# A nanobody against an integron gene cassette protein

We start with a nanobody that lays its CDR3 loop along a strand of its target, a bacterial integron gene cassette protein. Every structure and effect we discuss is computed, not measured.

The target: MAKKTTAAHLVKQGMTILVDSLRWVVLESLYDLHGNGPNQPRQIIICDAHPDRAKETGVYMRGVHFSFETSAIVELGE

The starting nanobody: QVQLVESGGGLVQAGGSLRLSCAASGSLTNVVSRGWYRQAPGKQRELVATIKNDGSIEYADSVKGRFTISRDNAKNTVYLQMNSLKPEDTAVYYCRHQQKRPNVDIYYWGQGTQVTVSS

The two are predicted to dock like this:
């Protein structure tokens, strides 16, 4: 199946993204105009580990913060 | 999968000392910054101390001279030595590791360890 991608600023709550080949469920997606310095915006994407992985491992992860350039390519998961 | 584990918190009398440790489990590469943040009830999480991979260190003004951050990169561990503790240091202390990837910065947070300083 071809990889599905989007720009970071288009990632929304409820989506699943792939980072490091792991599935992450998006809890919050925030635009930060000054995320990398004055007028250097970042998209801040806060995730939990996907429930299927957390159940299997018994390890939960609280929100991991991903800071992307707003147009960065983000791979989507199922 | 990476997990951060804090230890060393507890109850201590004012003027006392505590040493916090935070170790990363799993494989974690390209860490560019390690640090400690704290959050008191009703307040926002605030920076306490950070140490970058190049050795540069930053402290919050409120802890300068009393707290010392250090690291052991081989063990993926960061430490916070807290001396001359005051009741206003009471908070949940969180470690953070910042990993830099080509197109994303990833911030891993621990679950927190309680530090309570009684007068």
């Amino acid at each position: 199946m071809a990889k599905k991608t989007t720009a970071a600023h288009l990632v929304k709550q409820g989506m699943t993204i792939l980072v490091d080949s792991l599935r992450w469920v998006v809890l919050e997606s925030l635009y930060d105009l000054h995320g990398n310095g004055p007028n250097q915006p970042r998209q801040i994407i806060i995730c939990d580990a996907h429930p299927d992985r957390a159940k299997e491992t018994g390890v939960y992860m609280r929100g991991v913060h991903f800071s992307f350039e707003t147009s960065a390519i983000v791979e989507l998961g199922e | 999968q990476v997990q951060l584990v804090e230890s060393g918190g507890g109850l201590v009398q004012a003027g006392g000392s505590l040493r916090l440790s935070c170790a990363a489990s799993g494989s974690l590469t390209n860490v560019v910054s390690r640090g400690w943040y704290r959050q008191a009830p009703g307040k926002q999480r605030e920076l306490v101390a950070t140490i970058k991979n190049d050795g540069s260190i930053e402290y919050a003004d409120s802890v300068k001279g009393r707290f010392t951050i250090s690291r052991d990169n081989a063990k993926n561990t960061v430490y916070l030595q807290m001396n001359s503790l005051k009741p206003e240091d009471t908070a949940v202390y969180y470690c953070r590791h910042q990993q830099k990837r080509p197109n994303v910065d990833i911030y891993y947070w621990g679950q927190g360890t309680q530090v309570t300083v009684s007068s």

Numbering is sequential along each chain, rather than following an antibody scheme. The binder's Asp105 and Tyr107 pair backbone to backbone with target Ser67 and His65. Around them, binder side chains meet target Val64, Phe66 and Phe68 and form salt bridges with target Asp20 and Arg42. Each round mutates the baseline, our best design so far.

## Round 1: p.Tyr107Pro

Binder Tyr107 packs against target His65 and hydrogen-bonds to its backbone. With proline here, binding is expected to fall far below the baseline. No reliable pose emerges. Proline lacks an amide hydrogen and constrains the chain, which probably disrupts the strand pairing.

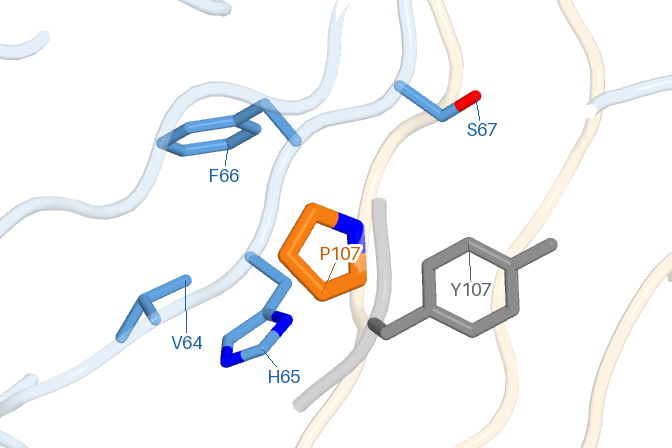
Here is p.Tyr107Pro near target Val64, His65, Phe66 and Ser67, with the old side chain gray, the new one orange and target residues blue. Only one of the repeated predictions is pictured each time, with dashes for its possible hydrogen bonds; only those that persist from model to model count as bonds in the text.

## Round 2: p.Ile106Thr

Next door, binder Ile106 rests on target Phe66. With p.Ile106Thr, predicted binding weakens sharply, and the binder's placement becomes uncertain. Threonine keeps the branched shape but is smaller and polar, likely a poor partner for this aromatic ring.

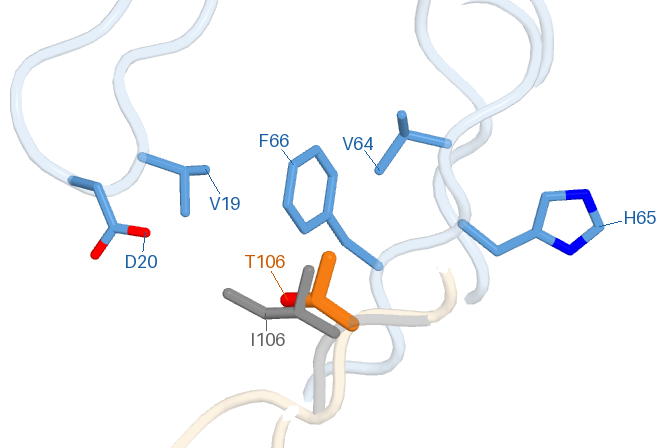
We see p.Ile106Thr beside target Val19, Asp20 and Phe66.

## Round 3: p.Ile106Leu

Now that isoleucine on target Phe66 becomes its isomer, leucine. The prediction marks this variant as strongly affinity-lowering. Again there is no trustworthy pose. Hydrophobicity alone seems insufficient; isoleucine's branching next to the backbone may suit both the strand and the available space.

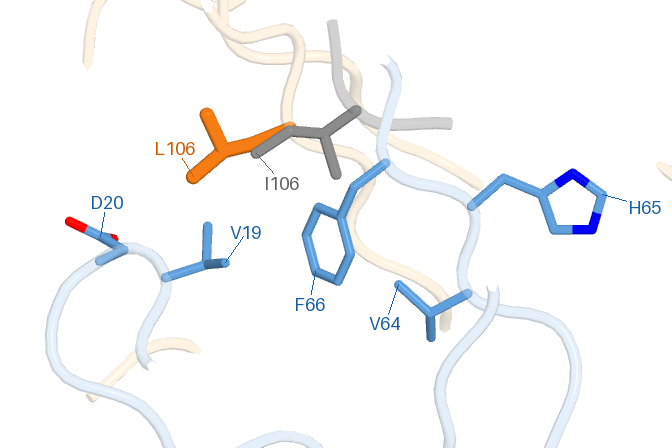
This is p.Ile106Leu with target Val19, Asp20 and Phe66.

## Round 4: p.Gln98His

Binder Gln98, in CDR3, has no persistent target contact. Built from the baseline, the histidine variant is predicted to be the stronger binder, so we carry it forward. His98 also stays off the target, but binder Arg101 now packs against target Asp20 besides bridging to it. Perhaps histidine helps position the loop.

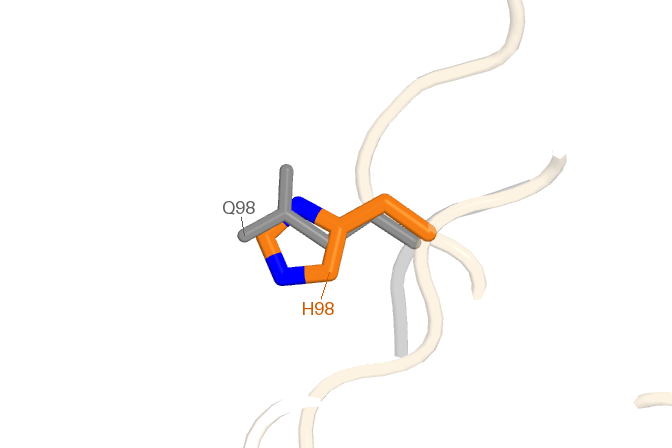
The view of p.Gln98His has no target residue close enough to draw.

## Round 5: p.Asn103Arg

Binder Asn103 only grazes target Ser67 and Phe68. The binder bearing p.Asn103Arg is predicted to perform like the baseline, which stays. Arginine makes a salt bridge and backbone hydrogen bond with target Glu69, and packs on Glu69 and Ala72. However, binder Lys100 approaches the like-charged target Arg42, and binder Arg101 loses its packing on target Asp20. These effects may cancel.

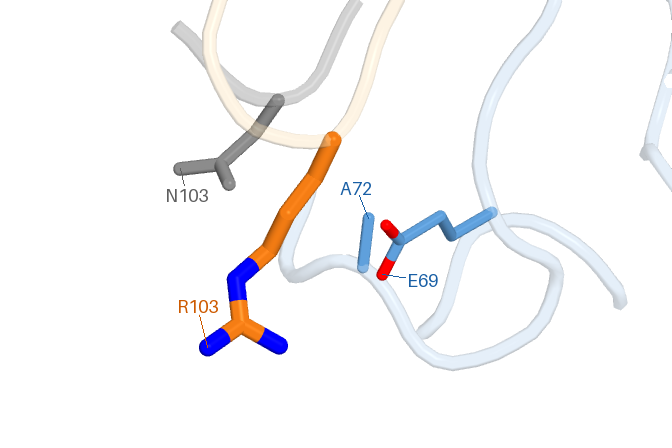
Here p.Asn103Arg appears with target Glu69 and Ala72.

## Round 6: p.Asn53Ile and p.Lys100Arg

Neither binder Asn53, in CDR2, nor Lys100, in CDR3, steadily touches the target. With both mutations, binding is expected to increase, and this becomes our baseline. Neither replacement makes a lasting contact, so the interface offers no explanation, and we cannot divide the credit.

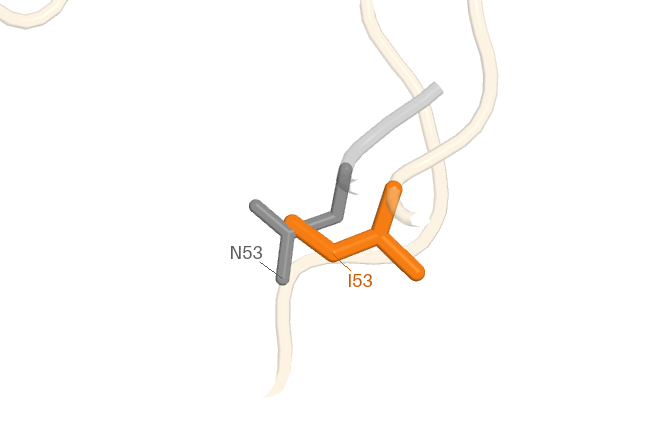
We see p.Asn53Ile, with no target residue within drawing range.

## Round 7: p.Val104Leu and p.Tyr108His

Binder Val104 sits against target Phe66 and Phe68, while Tyr108 covers target Met61 and Val64. With this pair, predicted binding weakens. Leu104 keeps the phenylalanine contacts, but His108 reaches only Val64. Elsewhere, binder Asn103 engages target Glu69, Trp109 packs on target His65, and Arg101 loses its packing on target Asp20. Uncovering Met61 may matter, though either mutation could be responsible.

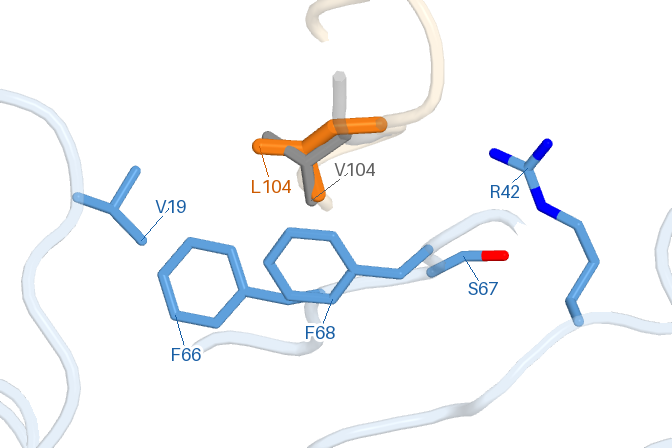
This view shows p.Val104Leu near target Val19, Phe66 and Phe68.

## Round 8: p.Arg101Leu

Binder Arg101 both packs against target Asp20 and forms a salt bridge with it. The leucine variant is predicted to be affinity-preserving, and we keep the baseline. Leucine retains the packing without the charge, suggesting that this salt bridge is dispensable.

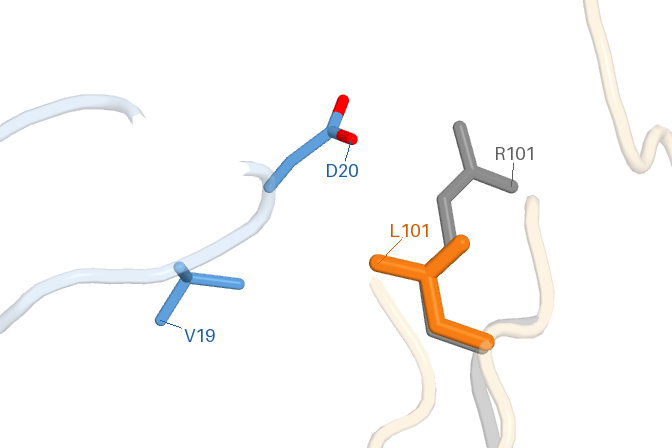
Here is p.Arg101Leu beside target Val19 and Asp20.

## Round 9: p.Asp105Met

Binder Asp105 forms a salt bridge with target Arg42 and a backbone hydrogen bond with target Ser67. The methionine variant is modelled as a much weaker binder than the baseline. It keeps the backbone bond and packs on Ser67, but the bridge disappears and the pose shifts. This charge pair probably helps hold the loop in place.

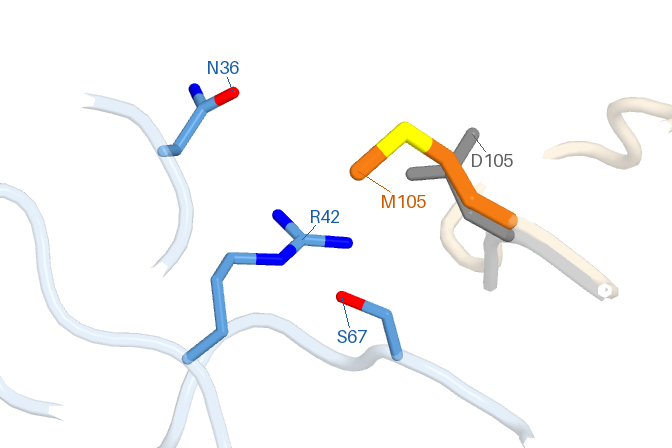
We see p.Asp105Met with target Asn36, Arg42 and Ser67.

## Round 10: p.Ile106Phe

We return to binder Ile106, against target Phe66. The binder bearing p.Ile106Phe is predicted to underperform the baseline badly. It finds no convincing pose. With smaller, isomeric and larger replacements all failing in the predictions, this site appears to need isoleucine's particular shape.

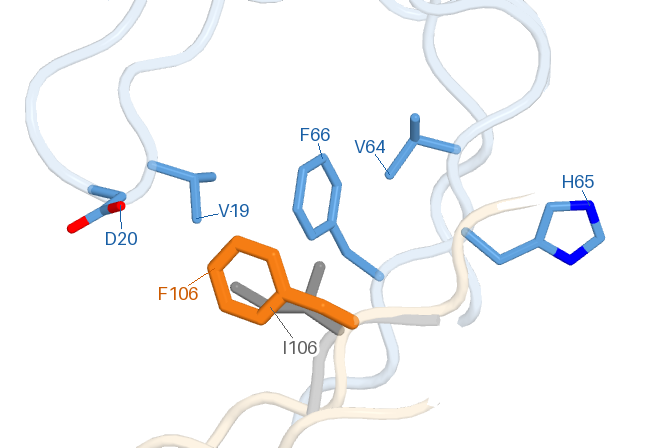
This is p.Ile106Phe near target Val19, Asp20 and Phe66.

## Round 11: p.Arg101Glu and p.Tyr107Glu

Binder Arg101 engages target Asp20, and Tyr107 lies against target His65. With glutamate at both positions, binding is expected to drop steeply. Glu101 loses contact, plausibly repelled by Asp20, while Glu107 keeps the backbone bond but loses the packing. Either could be costly. Binder Gln1 and Trp109 gain packing on target Trp24 and His65 respectively, apparently without compensating.

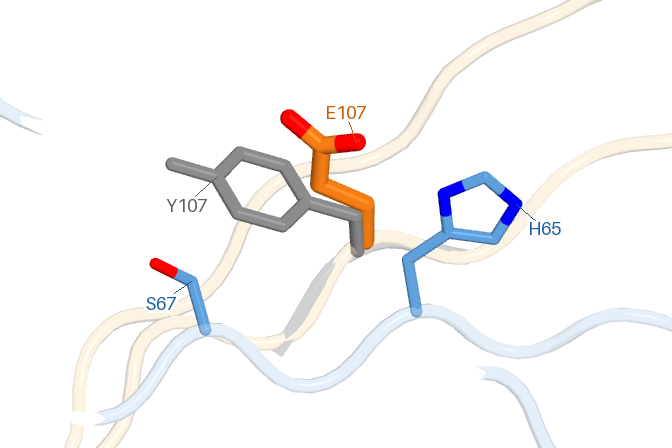
Here p.Tyr107Glu is shown with target His65 and Ser67.

## Round 12: p.Tyr108Asp

Binder Tyr108 spans target Met61 and Val64. With p.Tyr108Asp, predicted binding weakens. Aspartate touches only Val64, although binder Gln1 and Trp109 again pick up target Trp24 and His65. A short, charged side chain probably covers this hydrophobic patch poorly.

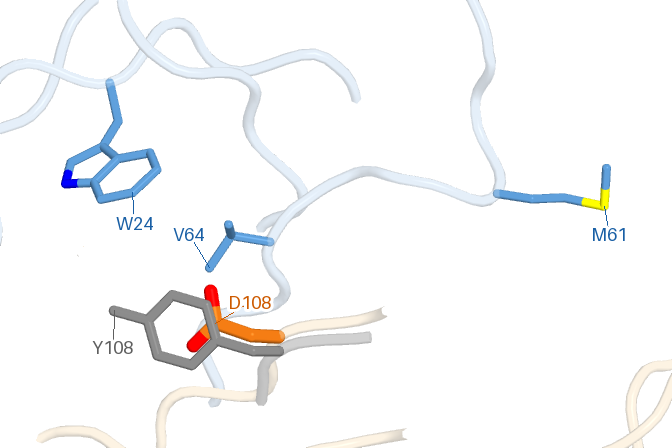
We see p.Tyr108Asp among target Trp24, Met61 and Val64.

## Round 13: p.Arg101Gln and p.Ile106Leu

These mutations replace the binder's arginine at target Asp20 and its isoleucine at target Phe66. The pair is predicted to be strongly affinity-lowering. No dependable pose appears. Leucine at 106 did that alone, so we learn little about glutamine.

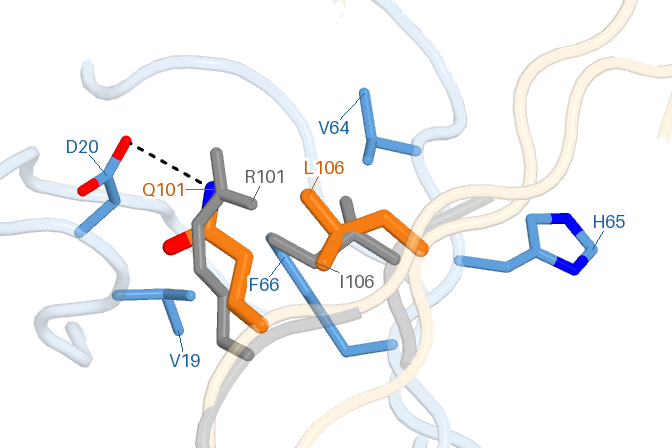
This view shows p.Ile106Leu and p.Arg101Gln with target Val19, Asp20 and Phe66.

## Round 14: p.Asn103Tyr

In this baseline, binder Asn103 brushes target Ser67, Phe68 and Ala72. The tyrosine variant is predicted to bind neither more strongly nor more weakly, and is not kept. Its ring merely skims those residues and target Arg42 and Glu69. Binder Gln1 gains packing on target Trp24, while Arg101 loses packing on target Asp20. There seems to be room for bulk, but little reward.

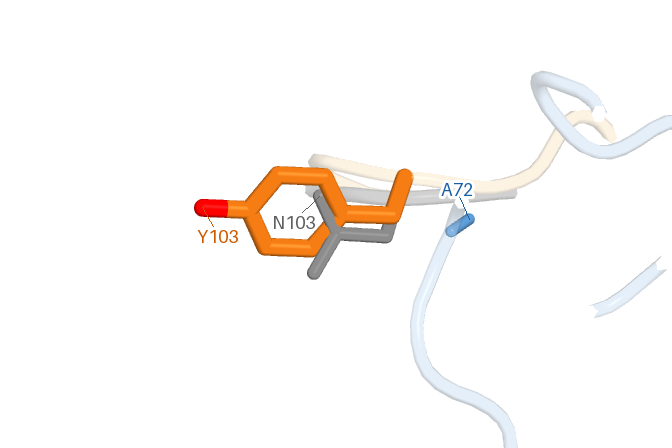
Here is p.Asn103Tyr beside target Ala72.

## Round 15: p.Asn103Pro

That lightly touching asparagine now becomes proline. This binder is predicted to underperform the baseline by a wide margin. Yet Pro103 packs on target Phe68 and Ala72, and binder Gln1 on target Trp24. Since arginine and tyrosine are tolerated, proline's backbone constraint is the likely problem.

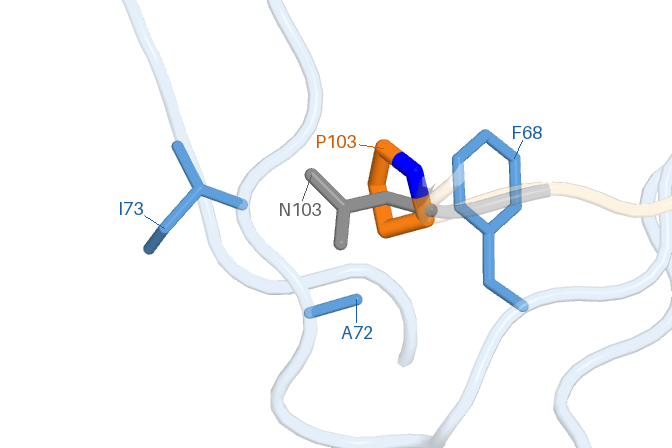
We see p.Asn103Pro near target Phe68, Ala72 and Ile73.

## Round 16: p.Arg101Asn and p.Tyr108Ile

Binder Arg101 meets target Asp20, and Tyr108 meets target Met61 and Val64. Once both are mutated, binding is expected to decrease greatly. Asn101 trades the packing and salt bridge for a hydrogen bond to Asp20, while Ile108 keeps tyrosine's partners. Lost packing at 101, the missing ring at 108, or both could be responsible.

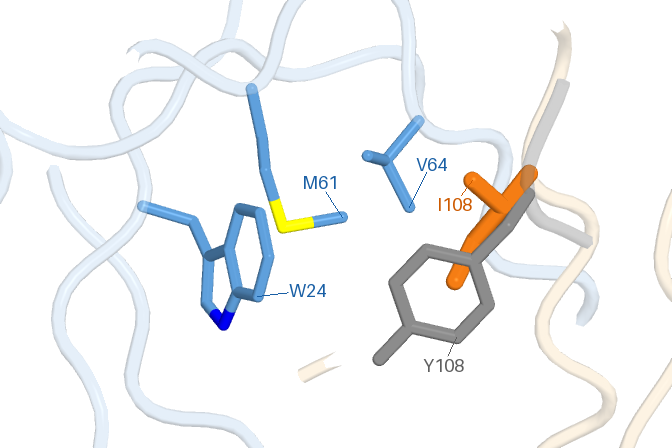
This is p.Tyr108Ile with target Trp24, Met61 and Val64.

## Round 17: p.Arg101Ser and p.Tyr108Ile

Again we replace the binder's arginine at target Asp20 and its tyrosine on target Met61 and Val64. Predicted binding weakens, though less severely than in round 16. Ser101 hydrogen-bonds to Asp20 and Ile108 keeps both partners. Serine thus seems better tolerated than asparagine alongside Ile108, but the contacts do not say why.

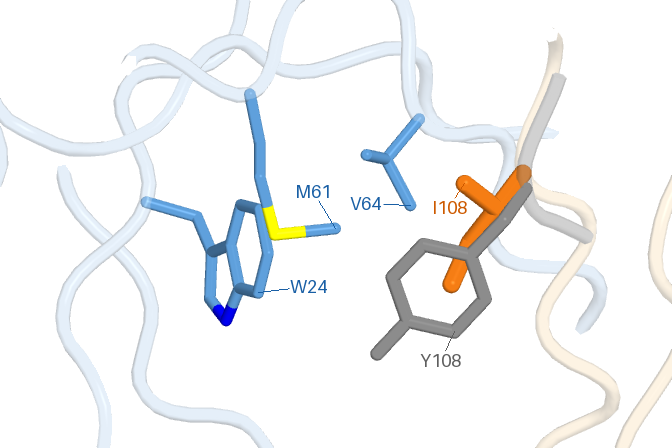
Here p.Tyr108Ile appears against target Trp24, Met61 and Val64.

## Round 18: p.Tyr108Phe

This mutation removes only the hydroxyl from the binder's ring on target Met61 and Val64. The variant is predicted to be affinity-preserving, and the baseline stands. Phenylalanine keeps both contacts, and binder Trp109 packs on target His65. The ring, rather than its hydroxyl, appears to do the work.

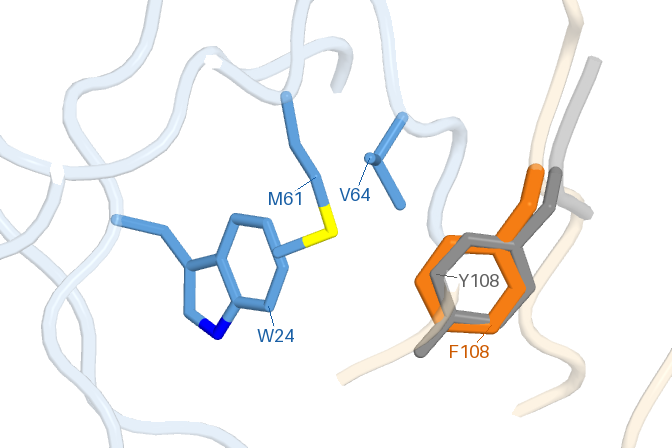
We see p.Tyr108Phe alongside target Trp24, Met61 and Val64.

## Round 19: p.Gln99Glu

Binder Gln99, in CDR3, makes no sustained target contact. The glutamate variant is predicted to be the stronger binder, and becomes our baseline. Glu99 makes no steady contact either. Binder Trp109 gains packing on target His65, but unsuccessful variants show that too, so the cause remains unclear.

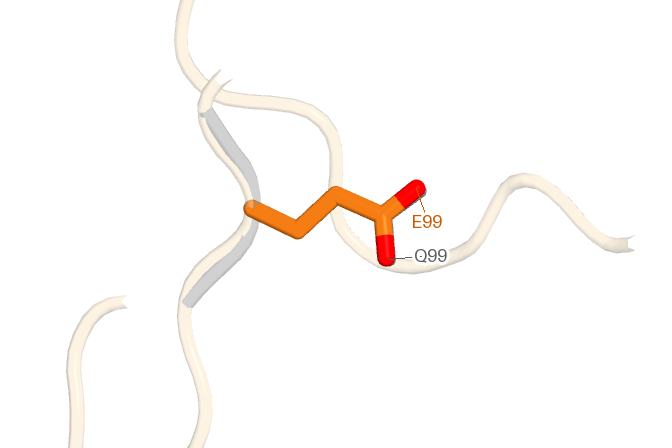
The view of p.Gln99Glu has no target residue near enough to include.

## What this target wants

Our best design combines p.Asn53Ile, p.Gln98His, p.Gln99Glu and p.Lys100Arg, and is predicted to bind far better than the start.

Its sequence: QVQLVESGGGLVQAGGSLRLSCAASGSLTNVVSRGWYRQAPGKQRELVATIKIDGSIEYADSVKGRFTISRDNAKNTVYLQMNSLKPEDTAVYYCRHHERRPNVDIYYWGQGTQVTVSS

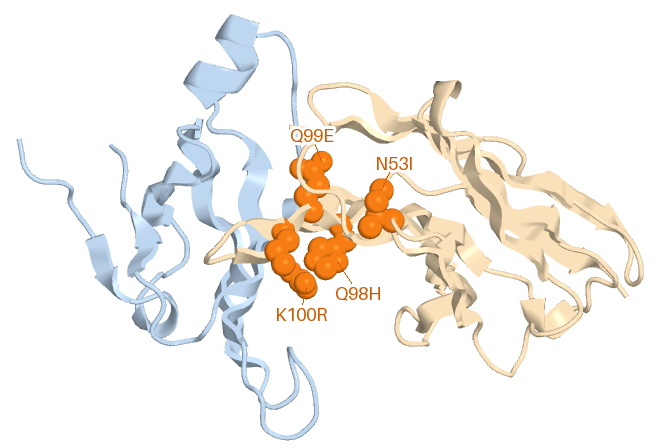
The whole final complex shows the target in pale blue, the binder in pale orange and the mutated side chains as orange spheres.

None of the retained mutations steadily touches the target, so their benefit is presumably indirect. In the confidently modelled interface, binder Gln1 packs on target Leu22 and Met61 and hydrogen-bonds to target Arg53. Binder Gln3 meets target Val59, and Asn103 bonds to the backbone of target Ile73.

The predictions favor preserving the binder's stretch from 104 to 109, with its backbone pairing to target His65 and Ser67. That means valine at 104 against target Phe66 and Phe68, aspartate at 105 for target Arg42, and specifically isoleucine at 106. They favor keeping Tyr107 and Trp109 on target His65, and tyrosine or phenylalanine at 108 over target Met61 and Val64. At 101, arginine or leucine can supply packing against target Asp20.

They argue against proline at 103 or 107, losing the charge at 105, and a short acidic side chain at 108. Extra contacts alone do not reliably improve predicted binding; the gains come from positions just outside the contact surface or farther away, with the core left intact.